User: The target is a tail terminator protein: MPRIVPASVDEWLVPHLRRSLRAEGIDAQVDVVEPPTLDAPLARPLVVVRMDGGAQSSPLTFSCQVGISVLAGARQNDALARRVASLVYAAATDMEIVLASGSPITAVDYGACTTPVGVSDDQDVARRYMTVSYLVVGSW
The starting minibinder is: RRYINYAGFEFELDGEFSEREIRFLEKALEKVSVPGLPLTREDLREALEDIAEVFRRDDERLFRR

Predicted complex (target, then binder):
């Protein structure tokens, strides 16, 4: 048996989310690292994808939890952040991901996902946070 | 009970799955199998069992049966 490594789910998920938002007419920055300082007000939405850990559940499969933050608009104007977060959640939990070429995702664990919620930010930006959970195949 | 045939093996599923779910399970199992790697029947069965269990939990939670 070759060495099985955990999949880098974010490597597939980031371009998937960027493409999904573009299809909805939204030009968003989608990254795995949040800038240490934001240039608020943001010129465009920012989506940050963070691998939050998981566990190996068989020799070849891993559970995987992903935290996703959406930043957009201003503290008193969260309409864009809410819209972008809803679209991100839908794209990240779309069961069709299992069918996608190059996707390591074998299942979406819907019961372990959390829908977007508002989160306070010290900067003048609206922030929403969600979690999505998958079972993924490792790589080798 | 349902069955999946893959790579010359027959795998028994624990639970009832729709035809759509069977198609998804088959596609998911294909991600585990890589040409040129010597995976055993047991390797594939364990992966399939994991994937099917998530589908079962999703069905029970969402009442999609």
């Amino acid at each position: 048996m070759p060495r099985i490594v955990p999949a880098s789910v974010d490597e597939w998920l980031v371009p998937h989310l960027r493409r999904s938002l573009r299809a909805e007419g939204i030009d968003a920055q989608v990254d795995v690292v949040e800038p240490p300082t934001l240039d608020a007000p943001l010129a465009r939405p920012l989506v940050v994808v963070r691998m939050d850990g998981g566990a190996q559940s068989s020799p070849l499969t891993f559970s995987c939890q992903v935290g996703i933050s959406v930043l957009a608009g201003a503290r008193q104007n969260d309409a864009l952040a809410r819209r972008v977060a809803s679209l991100v959640y839908a794209a990240a939990t779309d069961m069709e991901i299992v069918l996608a070429s190059g996707s390591p995702i074998t299942a979406v664990d819907y019961g372990a996902c959390t829908t977007p919620v508002g989160v306070s930010d010290d900067q003048d930006v609206a922030r929403r946070y969600m979690t999505v959970s998958y079972l993924v195949v490792g790589s080798w | 009970r349902r069955y999946i045939n893959y790579a010359g093996f027959e795998f028994e599923l624990d639970g009832e799955f729709s035809e759509r779910e069977i198609r998804f399970l088959e596609k998911a199992l294909e991600k585990v199998s890589v040409p040129g790697l010597p995976l055993t029947r047991e390797d594939l069965r364990e992966a399939l069992e994991d994937i099917a269990e998530v589908f079962r939990r999703d069905d029970e939670r969402l009442f999609r049966r």
Where do they meet?

Expert: Two binder helices and their connecting loop cover a largely hydrophobic target surface that includes Leu60, Met95, Val98, Leu99, Leu135 and Trp140, with acidic Glu96 and Asp109 alongside. All structures and binding effects here are computed, not measured. Each design is compared with the working design, the best so far.

User: What does changing binder Asp43 to Glu do?

Expert: Predicted affinity falls sharply. Asp43 only grazes target Met1 and Leu60, while Glu rests against Met1. Binder Asp50 loses its hydrogen bond to target Ser57, but these changes hardly explain so large a drop.

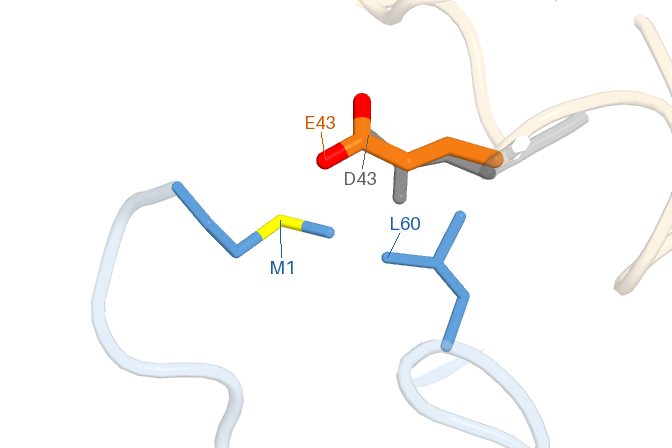
Asp43 to Glu near target Met1 and Leu60, with the old side chain gray, the new one orange and target residues blue. Each close-up shows one of several predicted models, with close polar atoms joined by dashes; the text goes by what most predictions agree on, which may be fewer bonds.

User: And Arg20 to Glu, Asp43 to Ser and Arg61 to Phe?

Expert: This design is expected to reduce affinity greatly. Arg20's salt bridge with target Glu96 becomes a pairing of like charges, a plausible but unisolated cause. Ser43 skims target Leu60, and position 61 trades target Gly111 for Tyr110.

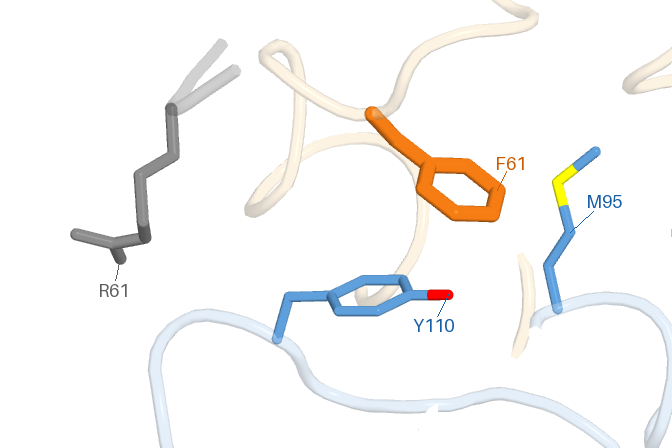
Arg61 to Phe near target Met95 and Tyr110, with the old binder laid onto the new pose.

User: What about Ala28 to Val, Ala47 to Gly and Asp58 to Glu?

Expert: They are predicted to diminish binding. Val28 still meets target Thr106 and Gly47 makes little contact, but Glu58 loses Asp58's hydrogen bond to the target's Tyr110 backbone. The pose also shifts, breaking binder Arg20's salt bridge, so blame is hard to assign.

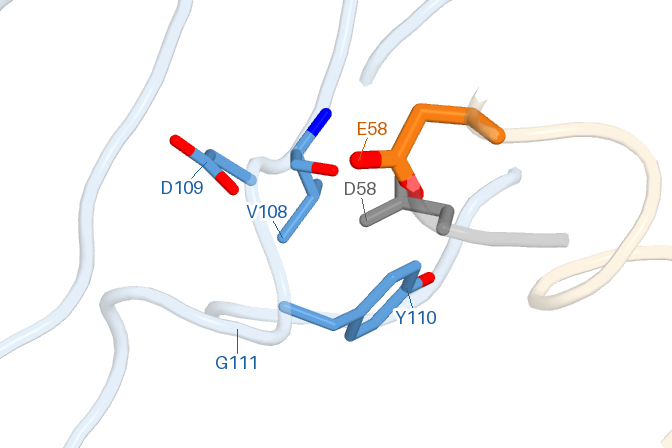
Asp58 to Glu beside target Val108, Asp109, Tyr110 and Gly111.

User: And Ala47 to Met?

Expert: Predicted affinity rises, and Met47 enters the working design. From the second helix, Ala hardly reaches target Ser58 and Thr61, whereas Met lies against Leu60 and Thr61. Its long, flexible, nonpolar side chain probably fills spare room.

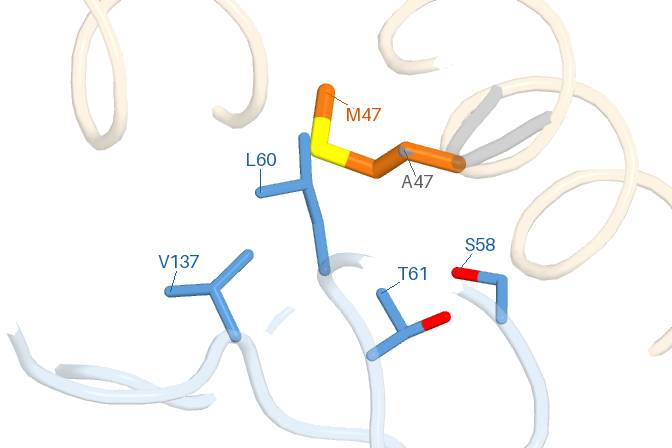
Ala47 to Met among target Ser58, Leu60, Thr61 and Val137.

User: How about Lys31 to Gln, Val34 to Ala and Leu37 to Val?

Expert: The trio is expected to reduce affinity. Lys31, in the first helix, hydrogen bonds to the backbone of target Val98, Ser103 and Ile105; Gln retains only Ser103. In the loop, Ala34 lets go of target Trp140, while Val37 keeps Pro2 and Trp140. Either loss could matter.

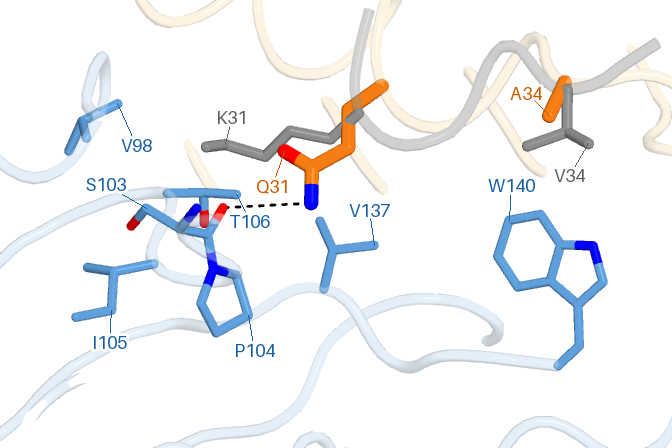
Lys31 to Gln and Val34 to Ala near target Val98, Ser103, Ile105 and Trp140.

User: Arg20 to Lys, Phe55 to Tyr and Arg61 to Ser?

Expert: Predicted affinity holds steady. Lys preserves the salt bridge with target Glu96. Tyr55 gives up target Met95 but hydrogen bonds to the Thr106 backbone, and Ser61 loosens contact with target Gly111. The working design is unchanged.

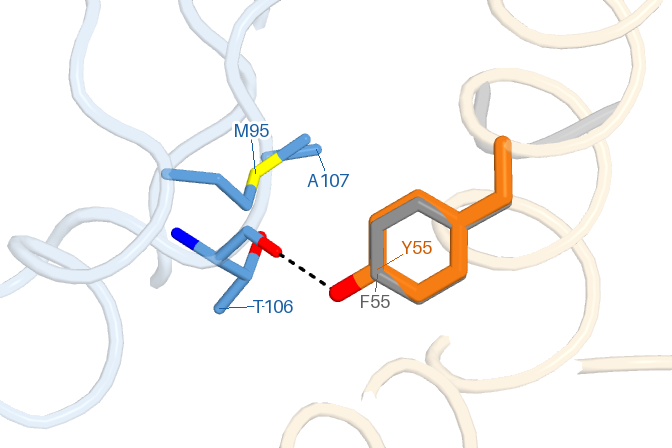
Phe55 to Tyr beside target Met95, Thr106 and Ala107.

User: What happens with Phe24 to Thr?

Expert: This substitution is predicted to diminish binding severely. The ring covers target Met95, Val98 and Leu99, while Thr reaches only Val98. Binder Phe55 also loses target Met95 and Ala107, suggesting that a large ring at 24 supports the whole hydrophobic cluster.

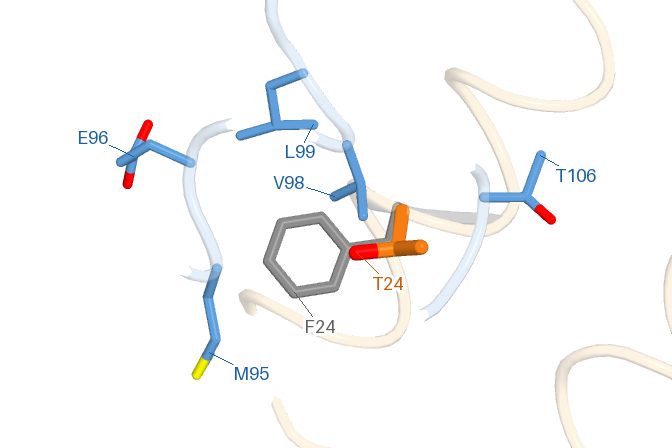
Phe24 to Thr facing target Met95, Val98 and Leu99.

User: And Asp43 to Phe?

Expert: Predicted affinity falls. Phe settles against target Met1, Pro59 and Leu60, which Asp only brushes, but binder Phe55 loses target Met95. Extra local contact need not help overall.

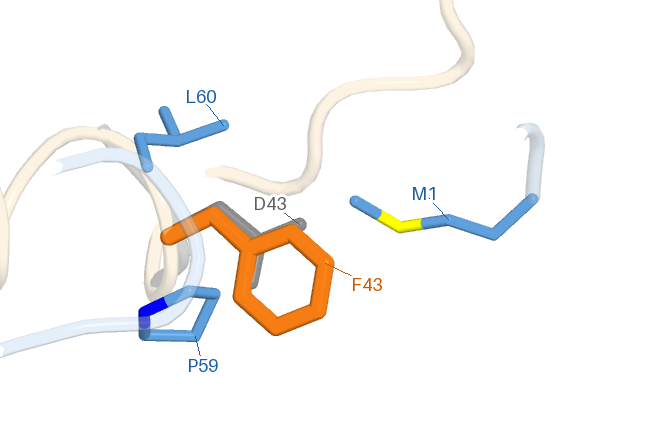
Asp43 to Phe near target Met1, Pro59 and Leu60.

User: What about Lys27 to Arg?

Expert: Expected affinity stays about level, so Lys remains. Both lie against target Leu99; Arg adds contact with Val98 and a hydrogen bond to the Leu99 backbone, without evident benefit.

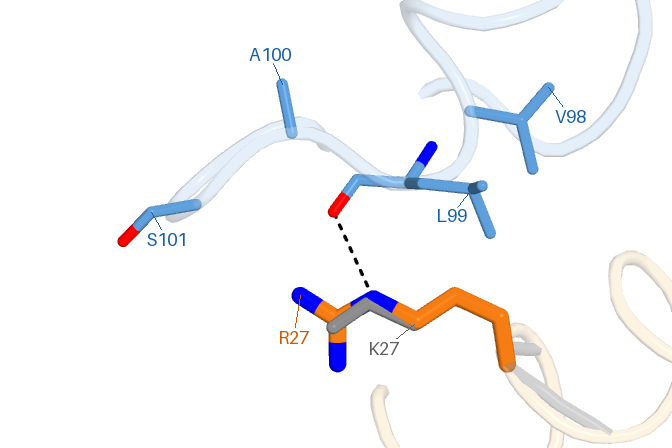
Lys27 to Arg beside target Val98, Leu99 and Ala100.

User: And Arg57 to Glu?

Expert: Little change in binding is predicted, although a salt bridge with target Asp109 gives way to neighboring negative charges. Perhaps water screens this pair. Arg stays.

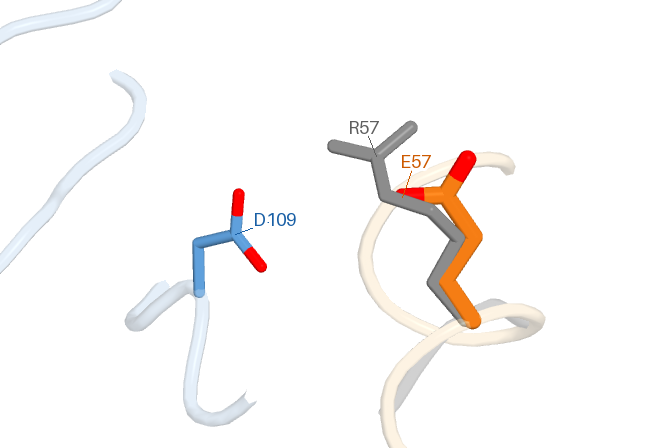
Arg57 to Glu opposite target Asp109.

User: How about Phe24 to Tyr, Leu37 to Ile and Asp43 to Glu?

Expert: Together they are expected to enhance affinity, and all join the working design. Tyr24 keeps the ring's hydrophobic contacts and adds a hydrogen bond to target Glu96. Ile37 retains target Pro2 and Trp140, and Glu43 sits more closely against target Pro59 and Leu60. No single substitution can take the credit, and Glu43 alone fared badly in the starting design, so context seems to matter.

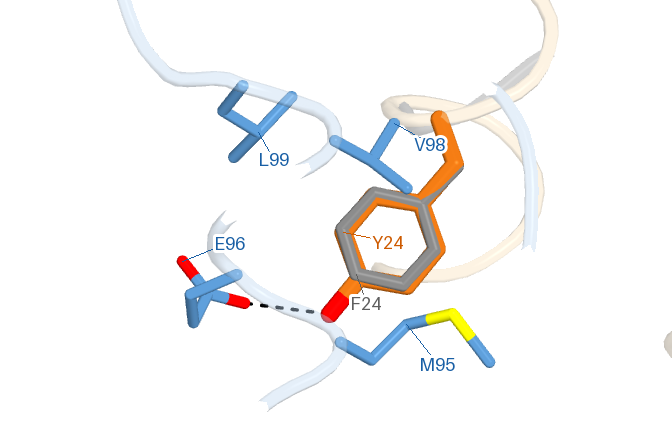
Phe24 to Tyr among target Met95, Glu96, Val98 and Leu99.

User: What does Asp58 to Asn do?

Expert: Predicted affinity is essentially unchanged. Asn removes a like-charge pairing with target Asp109 and hydrogen bonds to the backbone of Val108 as well as Tyr110, yet gains nothing clear. Asp is kept.

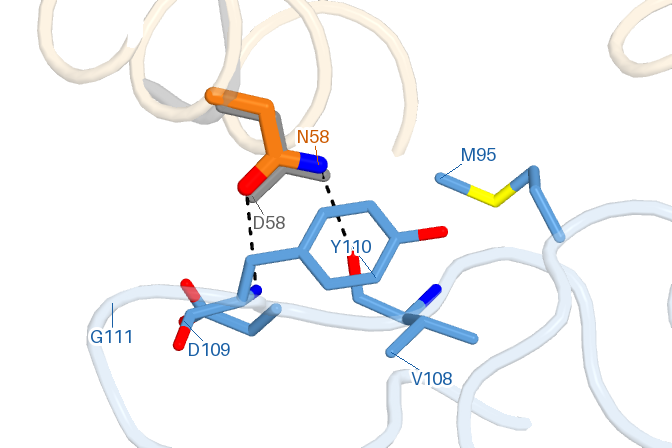
Asp58 to Asn beside target Val108, Asp109 and Tyr110.

User: And Leu39 to Ala?

Expert: It is predicted to diminish binding. This loop leucine touches target Leu60 and Trp140; Ala keeps only Leu60. Binder Val32 and Val34 lose Trp140 too, so Leu39 probably organizes the packing around that ring.

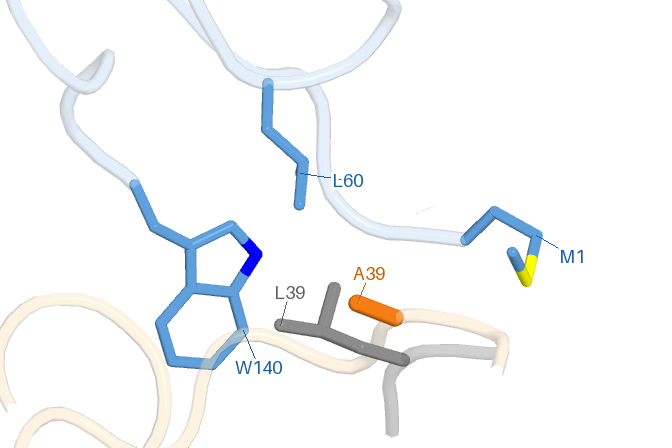
Leu39 to Ala near target Met1, Leu60 and Trp140.

User: What about Val32 to Ala, Asp50 to Asn and Ile51 to Pro?

Expert: Predicted affinity falls steeply, and the complex is too uncertain to describe new contacts. Originally, Val32 meets target Val137 and Trp140, Asp50 hydrogen bonds to target Ser57 and Thr61, and Ile51 touches target Thr106 and Leu135. Proline may disrupt the second helix, though its effect is not isolated.

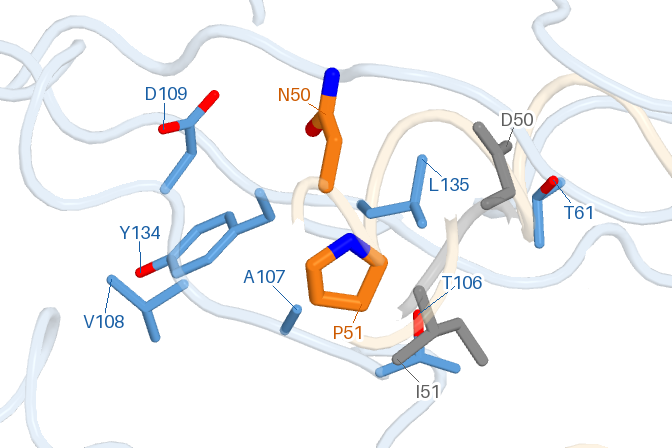
Ile51 to Pro and Asp50 to Asn near target Thr61, Thr106 and Leu135, with the variant laid onto the earlier design's pose.

User: Lys31 to Ala, Asp50 to Ser and Asp58 to Asn?

Expert: These are expected to reduce affinity. Ala31 forfeits lysine's hydrogen bonds to the target backbone, and Ser50 holds target Ser57 but loses Thr61 and Leu135. Asn58 bonds as it does alone, where it is neutral, which points toward the other two substitutions.

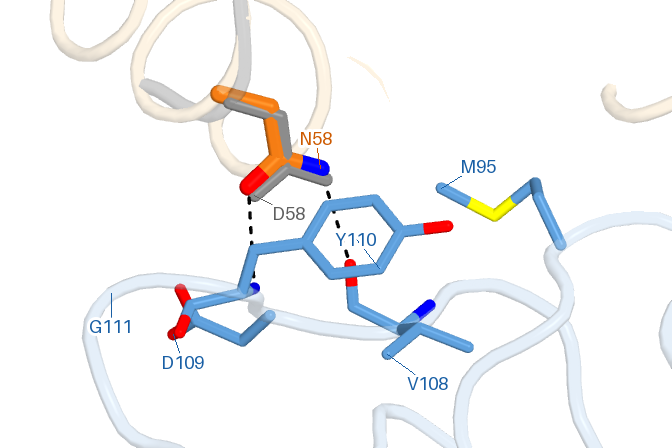
Asp58 to Asn near target Val108, Asp109 and Tyr110.

User: And Glu49 to Asp?

Expert: No real change in affinity is expected. Neither side chain makes lasting contact with the target, and the charge is the same. Glu stays.

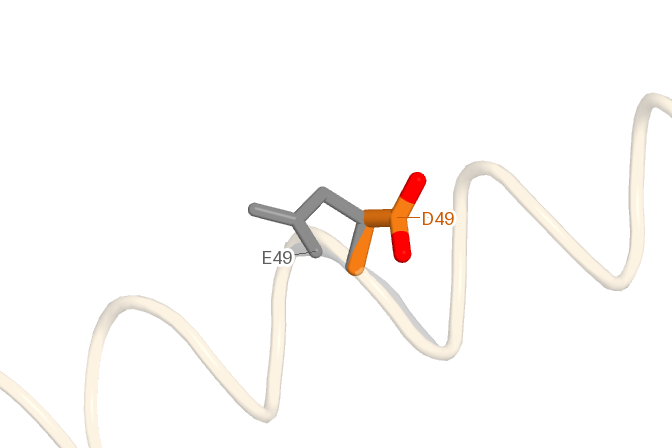
Glu49 to Asp, with no target residue close enough to draw.

User: What about Leu44 to Lys?

Expert: Predicted affinity falls. Both residues merely graze target Leu60, so direct contact explains little. Binder Glu46 loses target Pro59 and binder Asp50 loses target Leu135; leucine may help position the second helix.

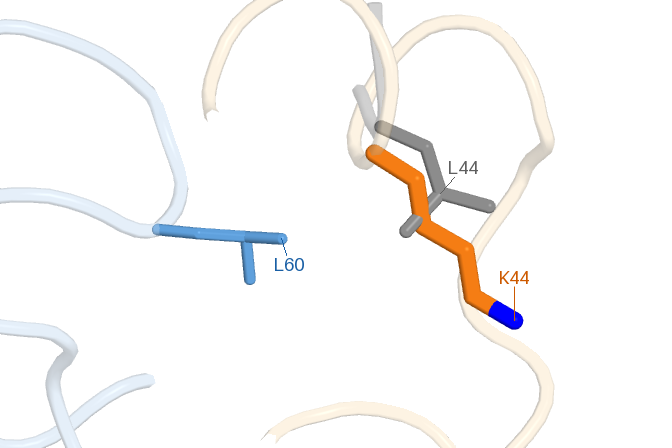
Leu44 to Lys near target Leu60.

User: Which design is best overall?

Expert: The working design with Tyr24, Ile37, Glu43 and Met47. Its modelled interface is confident, and its predicted affinity is far above the start's.
Its sequence is: RRYINYAGFEFELDGEFSEREIRYLEKALEKVSVPGIPLTREELREMLEDIAEVFRRDDERLFRR

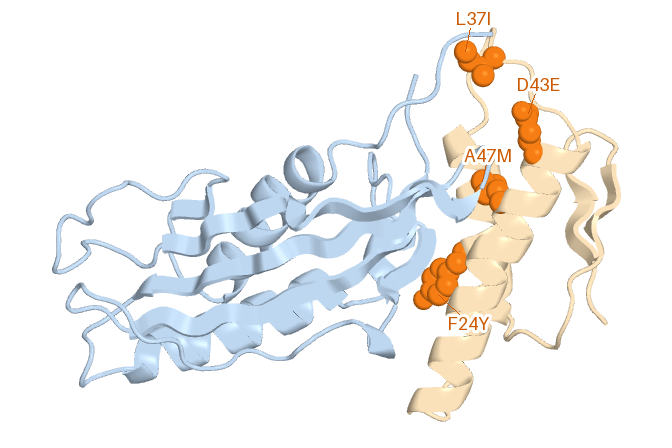
The final complex, with the target pale blue, the binder pale orange and side chains that differ from the start as orange spheres.

User: What does this target want from a binder?

Expert: The predictions favor an aromatic ring at binder position 24 over target Met95, Val98 and Leu99, and a long nonpolar side chain at 47 against target Leu60 and Thr61. They also favor hydrophobic residues around target Trp140, notably Leu39, and retaining Leu44.

Less certainly, since the evidence comes from combined substitutions, they favor a positive charge at 20 facing target Glu96, Lys31 reaching the target backbone, and Asp50 bonding to target Ser57 and Thr61. Binder positions 27, 49 and 57 tolerate the changes tried, as does 58 with Asn.

They argue against shrinking 24 or 39, placing Phe at 43 or Lys at 44, and probably putting proline within the second helix. An added hydrogen bond does not by itself guarantee higher predicted affinity.